User: The target is a gamma-glutamylcyclotransferase from unclassified Zobellviridae, possibly just one domain.

Target sequence: MHKLIAVYGSLREGLHNHCVLNGAEKVGNTIIKGWDMFSLGGFPYVLKGEGDVVIEVYKVDNSDTLEDLDCLEGYPTFYDRVDDLDTEFGKASMYFMHNHYTVGNPAVESGDWFDYTTNGGR

Starting nanobody, numbered sequentially: QVQLQESGGGLVQAGGSLRLSCAASGTFSSIYAMGWYRQAPGKEREFVATINSVRYTLYADSVKGRFTISRDNAKNTVYLQMNSLKPEDTAVYYCAVGRGFLSPRARYYDYWGQGTQVTVSS

Folding the sequences together gives this model.
């Protein structure tokens, strides 16, 4: 049995926490609607909104890896998680934050954290 | 490549206070949380408190209300204010830093100090 995990930040391919996915199969890249991305400096978060977010989706079939992701993300204390995110690849889990944690943080208007970190903060 | 130096330990009477400091130096990438663990003789190392770069905190139940963790991001330094100390708080206190966003689990702390002794006399 497996879960689809949608990632948009430090877990993305080429970024520093990607290894926590423990070699999970990448299913694809896509864009999800209805979420806004913001920066906390070295990492991002998303919350429900009206924007687009660039995600990568991974198939995780190892319960230890799923537990590792929750621990990495500080779930449920720091990040929360949705487990029924609709994607073109199926329903996925994604870590997010509630609005009250986010007042005053810069928006990542493109919704693309990889581009934001490589292209100087747009 | 990260070096941690704890200070502030010592001998104190029950009901007293101590303030621990831990300065981190070296090459920092992907360090999001700084925290404290402790180990009494003959016991397992246990989580005390952690704070992330945006100052969310997590405390062990045994220290809530008595201990306060804080950090100075400009100095890469974490502090533990310990009030209302009890003999059961006697332990070696270890500073730890790592890639977890807010986790009590030791495996998400990649770098550890040598520890500082706290002794609380009755």
């Amino acid at each position: 049995m497996h879960k689809l995990i949608a990632v948009y930040g430090s877990l993305r391919e080429g970024l520093h926490n990607h290894c926590v996915l423990n070699g999970a199969e990448k299913v694809g890249n896509t864009i999800i609607k209805g979420w806004d991305m913001f920066s906390l400096g070295g990492f991002p978060y998303v919350l429900k909104g009206e924007g687009d977010v660039v995600i990568e989706v991974y198939k995780v079939d190892n319960s230890d890896t799923l537990e590792d992701l929750d621990c990495l993300e500080g779930y449920p204390t720091f990040y929360d998680r949705v487990d029924d995110l609709d994607t073109e690849f199926g329903k996925a889990s994604m870590y997010f934050m509630h609005n009250h944690y986010t007042v005053g943080n810069p928006a990542v208007e493109s919704g693309d954290w990889f581009d934001y970190t490589t292209n100087g903060g747009r | 490549q990260v070096q941690l130096q704890e200070s502030g330990g010592g001998l104190v009477q029950a009901g007293g206070s101590l303030r621990l400091s831990c300065a981190a130096s070296g090459t920092f990438s992907s360090i999001y949380a700084m925290g404290w663990y402790r180990q009494a003789p003959g016991k397992e190392r246990e989580f005390v408190a952690t704070i992330n770069s945006v100052r969310y905190t997590l405390y062990a139940d045994s220290v809530k209300g008595r201990f306060t963790i804080s950090r100075d991001n400009a100095k890469n330094t974490v502090y533990l204010q310990m009030n209302s100390l009890k003999p059961e708080d006697t332990a070696v206190y270890y500073c730890a830093v790592g890639r977890g966003f807010l986790s009590p689990r030791a495996r998400y702390y990649d770098y550890w100090g040598q520890g500082t002794q706290v002794t609380v006399s009755s």

Reply: All structures and outcomes here are computed predictions, untested by experiment.

User: What does Y56->F in the binder's CDR2 do?

Reply: The modelled interface improves, making this the incumbent. Either ring rests against target loop residues F78 and Y101, so the contacts don't explain why removing the hydroxyl helps.

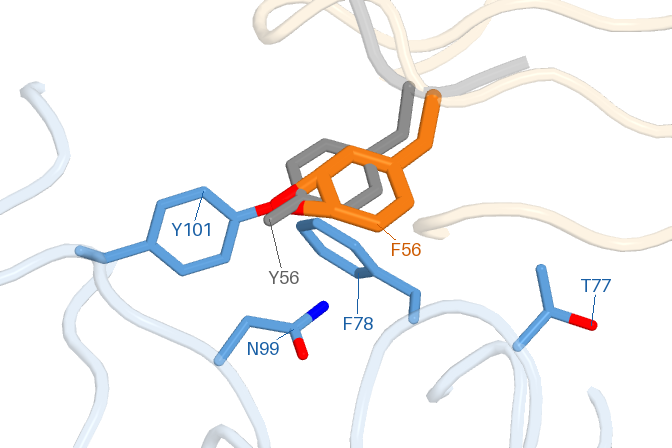
Y56->F beside target F78 and Y101, with the old side chain gray, the new one orange and target residues blue. The close-ups each come from a single predicted structure, whose polar contacts are dashed; only those that persist from model to model count as bonds in the text.

User: And S103->I, in CDR3?

Reply: Predicted affinity decreases sharply. Serine sits against C71 on a target helix, whereas the isoleucine candidate has no reliable placement. The larger side chain may not fit.

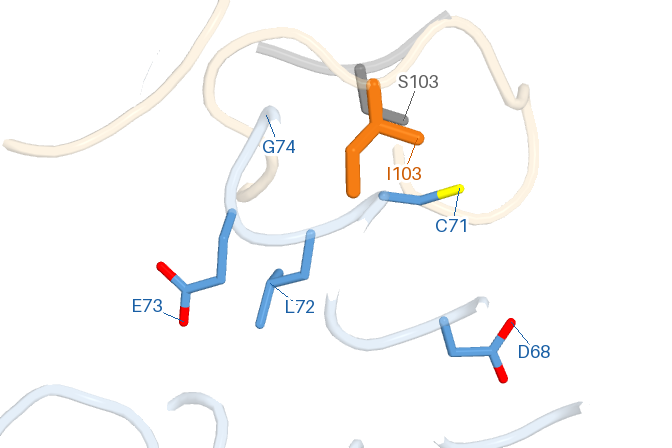
S103->I overlaid on the incumbent's pose, near target C71 and L72.

User: What about S103->N?

Reply: It scores far below the incumbent. The serine's contact with target C71 gives way to an uncertain binding mode, so polarity alone seems insufficient here.

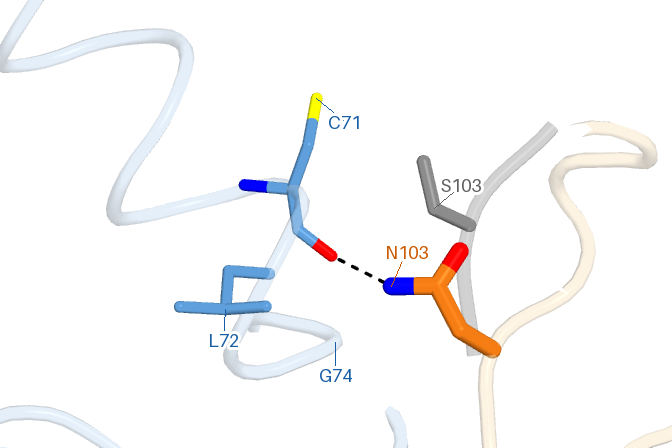
S103->N near target C71, L72 and G74.

User: How does L58->R in CDR2 fare?

Reply: It scores about level, so leucine stays. Both side chains only graze target T77, suggesting a peripheral position where charge matters little.

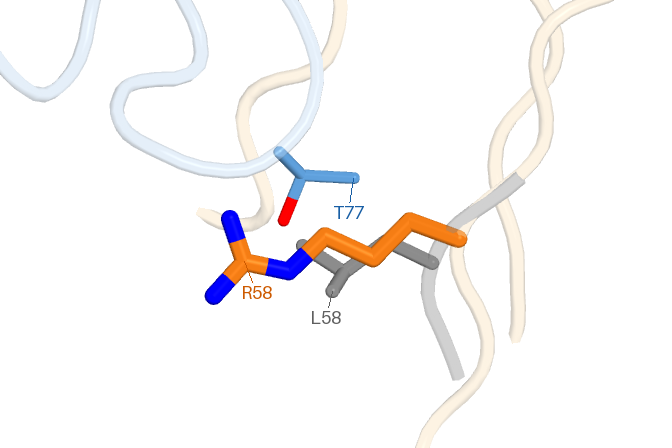
L58->R beside target T77.

User: And S103->V?

Reply: A large predicted loss follows. Valine is only modestly larger than serine, yet the candidate cannot be placed dependably. The spot beside target C71 may need a hydroxyl as well as compactness.

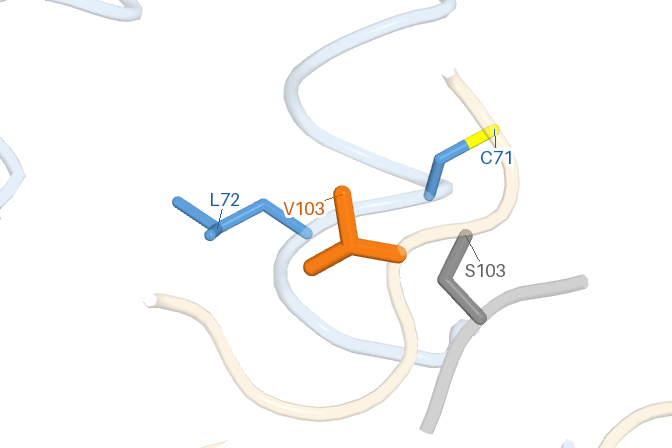
S103->V near target C71 and L72.

User: What happens with R99->K in CDR3?

Reply: The modelled interface deteriorates. Arginine lies against target N17, while lysine leaves the pose uncertain. Both are positive, so arginine's reach or flat guanidinium group probably matters.

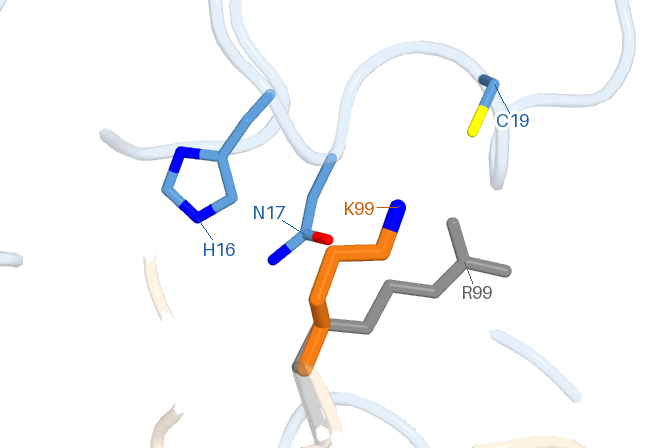
R99->K near target H16, N17 and C19.

User: What about S30->N in CDR1?

Reply: Predicted affinity increases, and the mutation joins the incumbent. Like serine, asparagine touches and hydrogen-bonds to target loop residue H16. Elsewhere, binder Y108 picks up target V20, so a subtle repositioning may contribute.

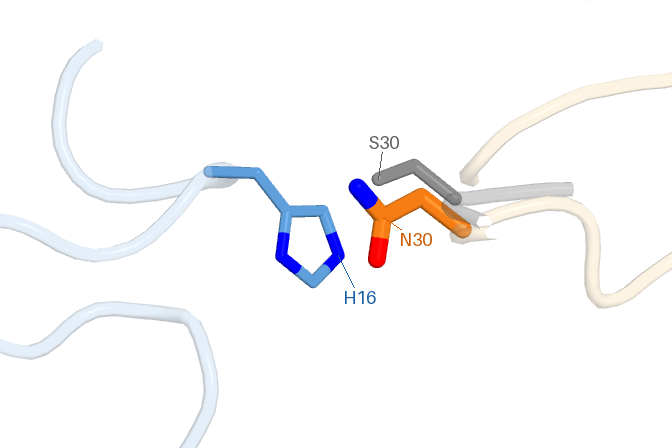
S30->N beside target H16.

User: And Y108->F in CDR3?

Reply: This is a predicted gain and carries forward. Tyrosine contacts the target's helical V20, C71 and L72 and hydrogen-bonds to the D68 backbone. Phenylalanine gives up that bond but lies against all these residues, while binder R105 gains contact with target E67. This largely nonpolar patch seems to suit a plain ring.

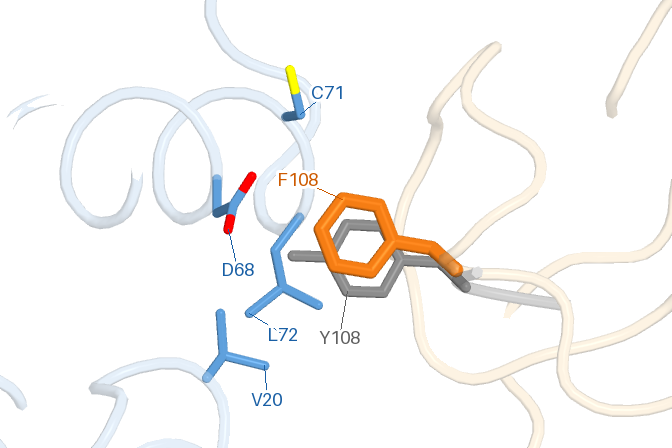
Y108->F among target V20, D68, C71 and L72.

User: What does V54->A in CDR2 do?

Reply: Predicted affinity is essentially unchanged, and valine stays. Alanine keeps target F78 but no longer reaches L40, a contact that appears dispensable.

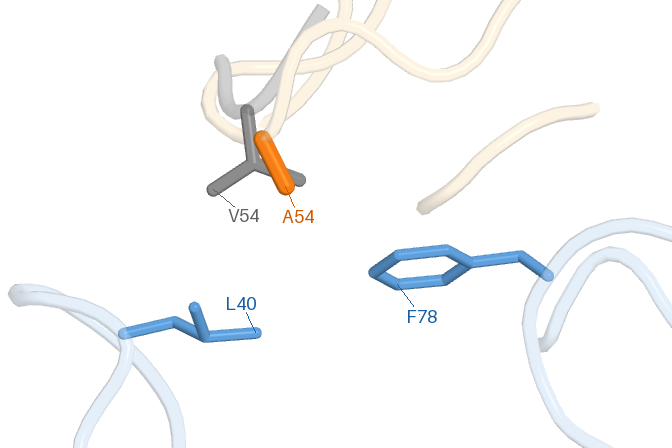
V54->A near target L40 and F78.

User: Suppose V54->A comes with F28->I in CDR1 and R107->K in CDR3?

Reply: Together they score below the incumbent. Neither residue at binder position 28 holds a steady target contact, and lysine preserves arginine's salt bridge to target D68. Alanine trades target L40 for Y101, including a backbone hydrogen bond. V54->A alone is neutral, which implicates the other mutations or the combination, but the contacts reveal no cause.

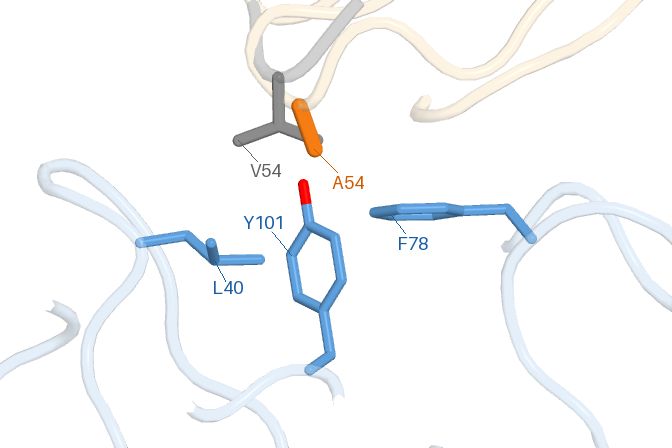
V54->A near target L40, F78 and Y101.

User: How about S103->M?

Reply: The modelled interface deteriorates badly. Serine now just brushes target C71; methionine instead leans on L72, and binder R99 loses target N17. The long side chain may displace CDR3.

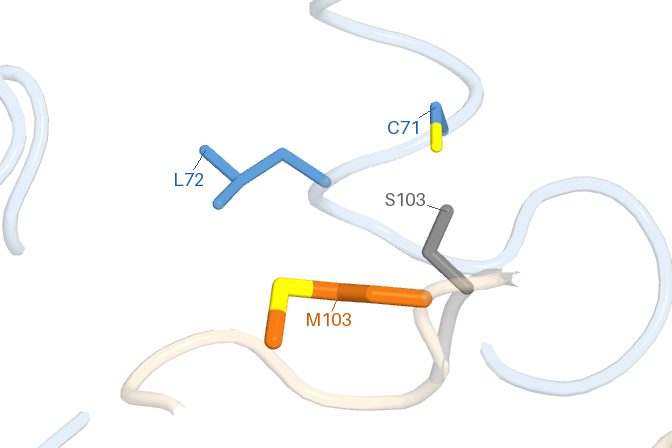
S103->M beside target C71 and L72.

User: What if F56->Y restores the tyrosine?

Reply: There is no clear predicted change, so phenylalanine remains. It currently touches target F78; tyrosine adds Y101, but binder N30 loses its hydrogen bond to target H16. These may offset each other, and the earlier preference for phenylalanine seems to depend on context.

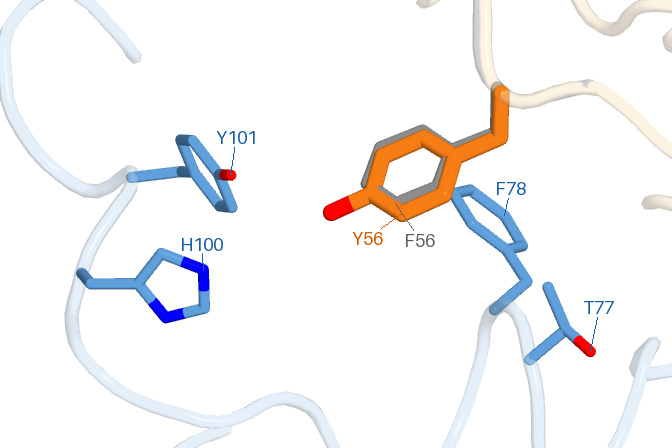
F56->Y near target F78 and Y101.

User: And V54->R?

Reply: Predicted affinity decreases steeply. Valine nestles against target L40 and F78, whereas the arginine candidate finds no convincing pose. Since alanine is tolerated, bulk or charge on this hydrophobic surface is the likely problem.

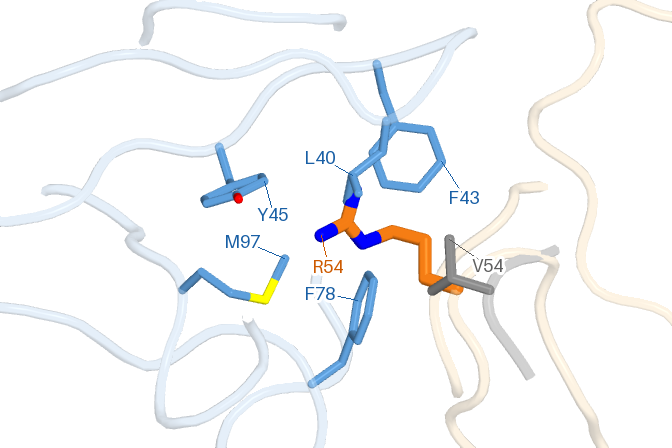
V54->R overlaid on the incumbent's pose, near target L40, F43 and F78.

User: What about Y32->F in CDR1?

Reply: It brings a predicted loss. Phenylalanine keeps tyrosine's contact with target F43 and adds F78, but the backbone hydrogen bond between binder R99 and target N17 disappears. The hydroxyl may help organize this more polar corner.

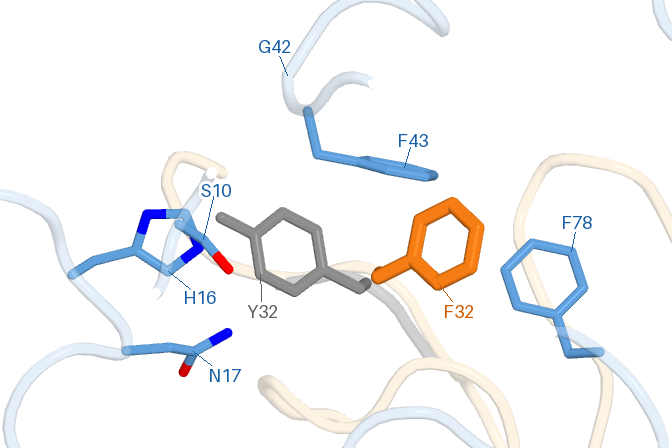
Y32->F near target H16, N17, F43 and F78.

User: How do S29->D in CDR1 and S103->T and A106->E in CDR3 fare together?

Reply: The candidate scores above the incumbent and replaces it. Where serine only skims target C71, threonine hydrogen-bonds to its backbone. Binder positions 29 and 106 have no consistent target contact before or after. Threonine resembles valine in shape but retains a hydroxyl, making it a plausible contributor, though no candidate isolates its effect.

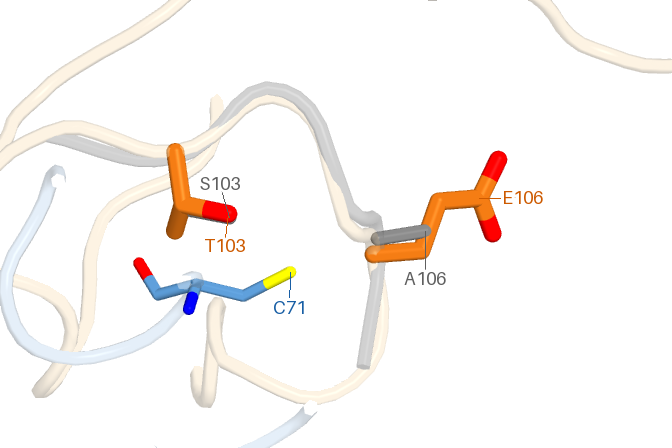
S103->T and A106->E, with target C71.

User: And N30->Q in CDR1 with F101->V and R107->Y in CDR3?

Reply: The predicted loss is large, and the incumbent stands. Beforehand, binder N30 touches target H16, R107 pairs with target D68, and F101 sits among target F43, E73, F78 and Y79. Afterwards, no pose is trustworthy. Shrinking that central ring or removing the salt bridge could each be costly, but the mutations' effects cannot be separated.

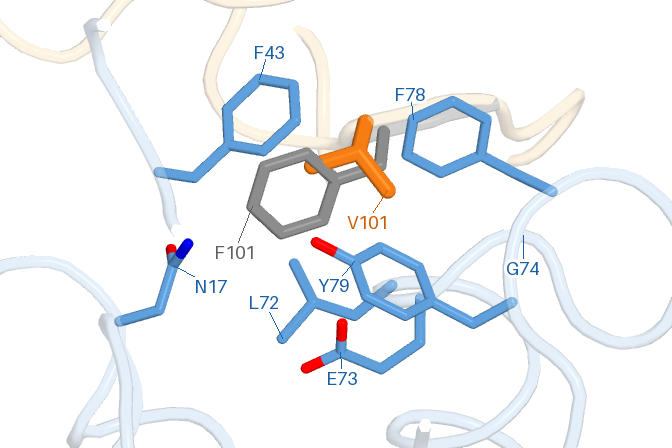
F101->V among target F43, E73, F78 and Y79.

User: Which design is best overall?

Reply: The incumbent carrying S29->D, S30->N, Y56->F, S103->T, A106->E and Y108->F scores far above the start, with a confidently modelled interface.

Its sequence: QVQLQESGGGLVQAGGSLRLSCAASGTFDNIYAMGWYRQAPGKEREFVATINSVRFTLYADSVKGRFTISRDNAKNTVYLQMNSLKPEDTAVYYCAVGRGFLTPRERFYDYWGQGTQVTVSS

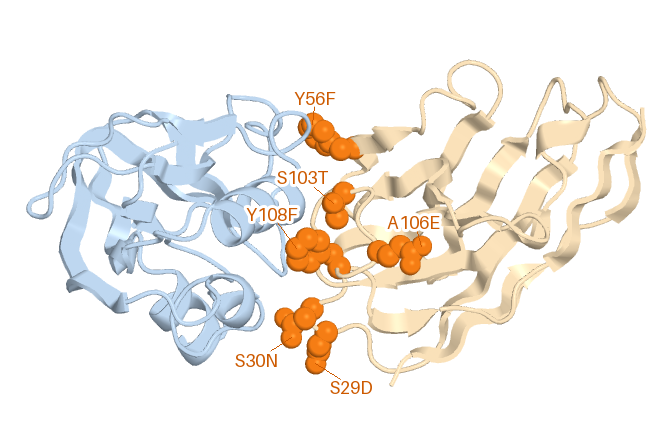
The final complex, with the target pale blue, the binder pale orange and side chains that differ from the start as orange spheres.

User: What does this target want from a binder?

Reply: The predictions favor nonpolar coverage of the target's aromatic loops. Binder F101 fills the patch around target F43, F78 and Y79, while its backbone hydrogen-bonds to that of target L72. Binder N52, V54, F56 and L102 surround target F78. Position 54 suits a small hydrophobic residue, and 56 accepts phenylalanine or tyrosine.

Along the target's helices, the favored binder has phenylalanine at 108 against V20, C71 and L72, and arginines at 105 and 107 facing the acidic E67 and D68. Position 103 appears to need a small hydroxyl-bearing residue beside target C71. Around target H16, N17 and F43, the preferred binder residues are N30, R99 and Y32.

The predictions argue against isoleucine, asparagine, valine or methionine at binder position 103, arginine at 54, lysine at 99 and phenylalanine at 32. Replacing F101 or R107 also looks risky, although that evidence comes only from combined mutations.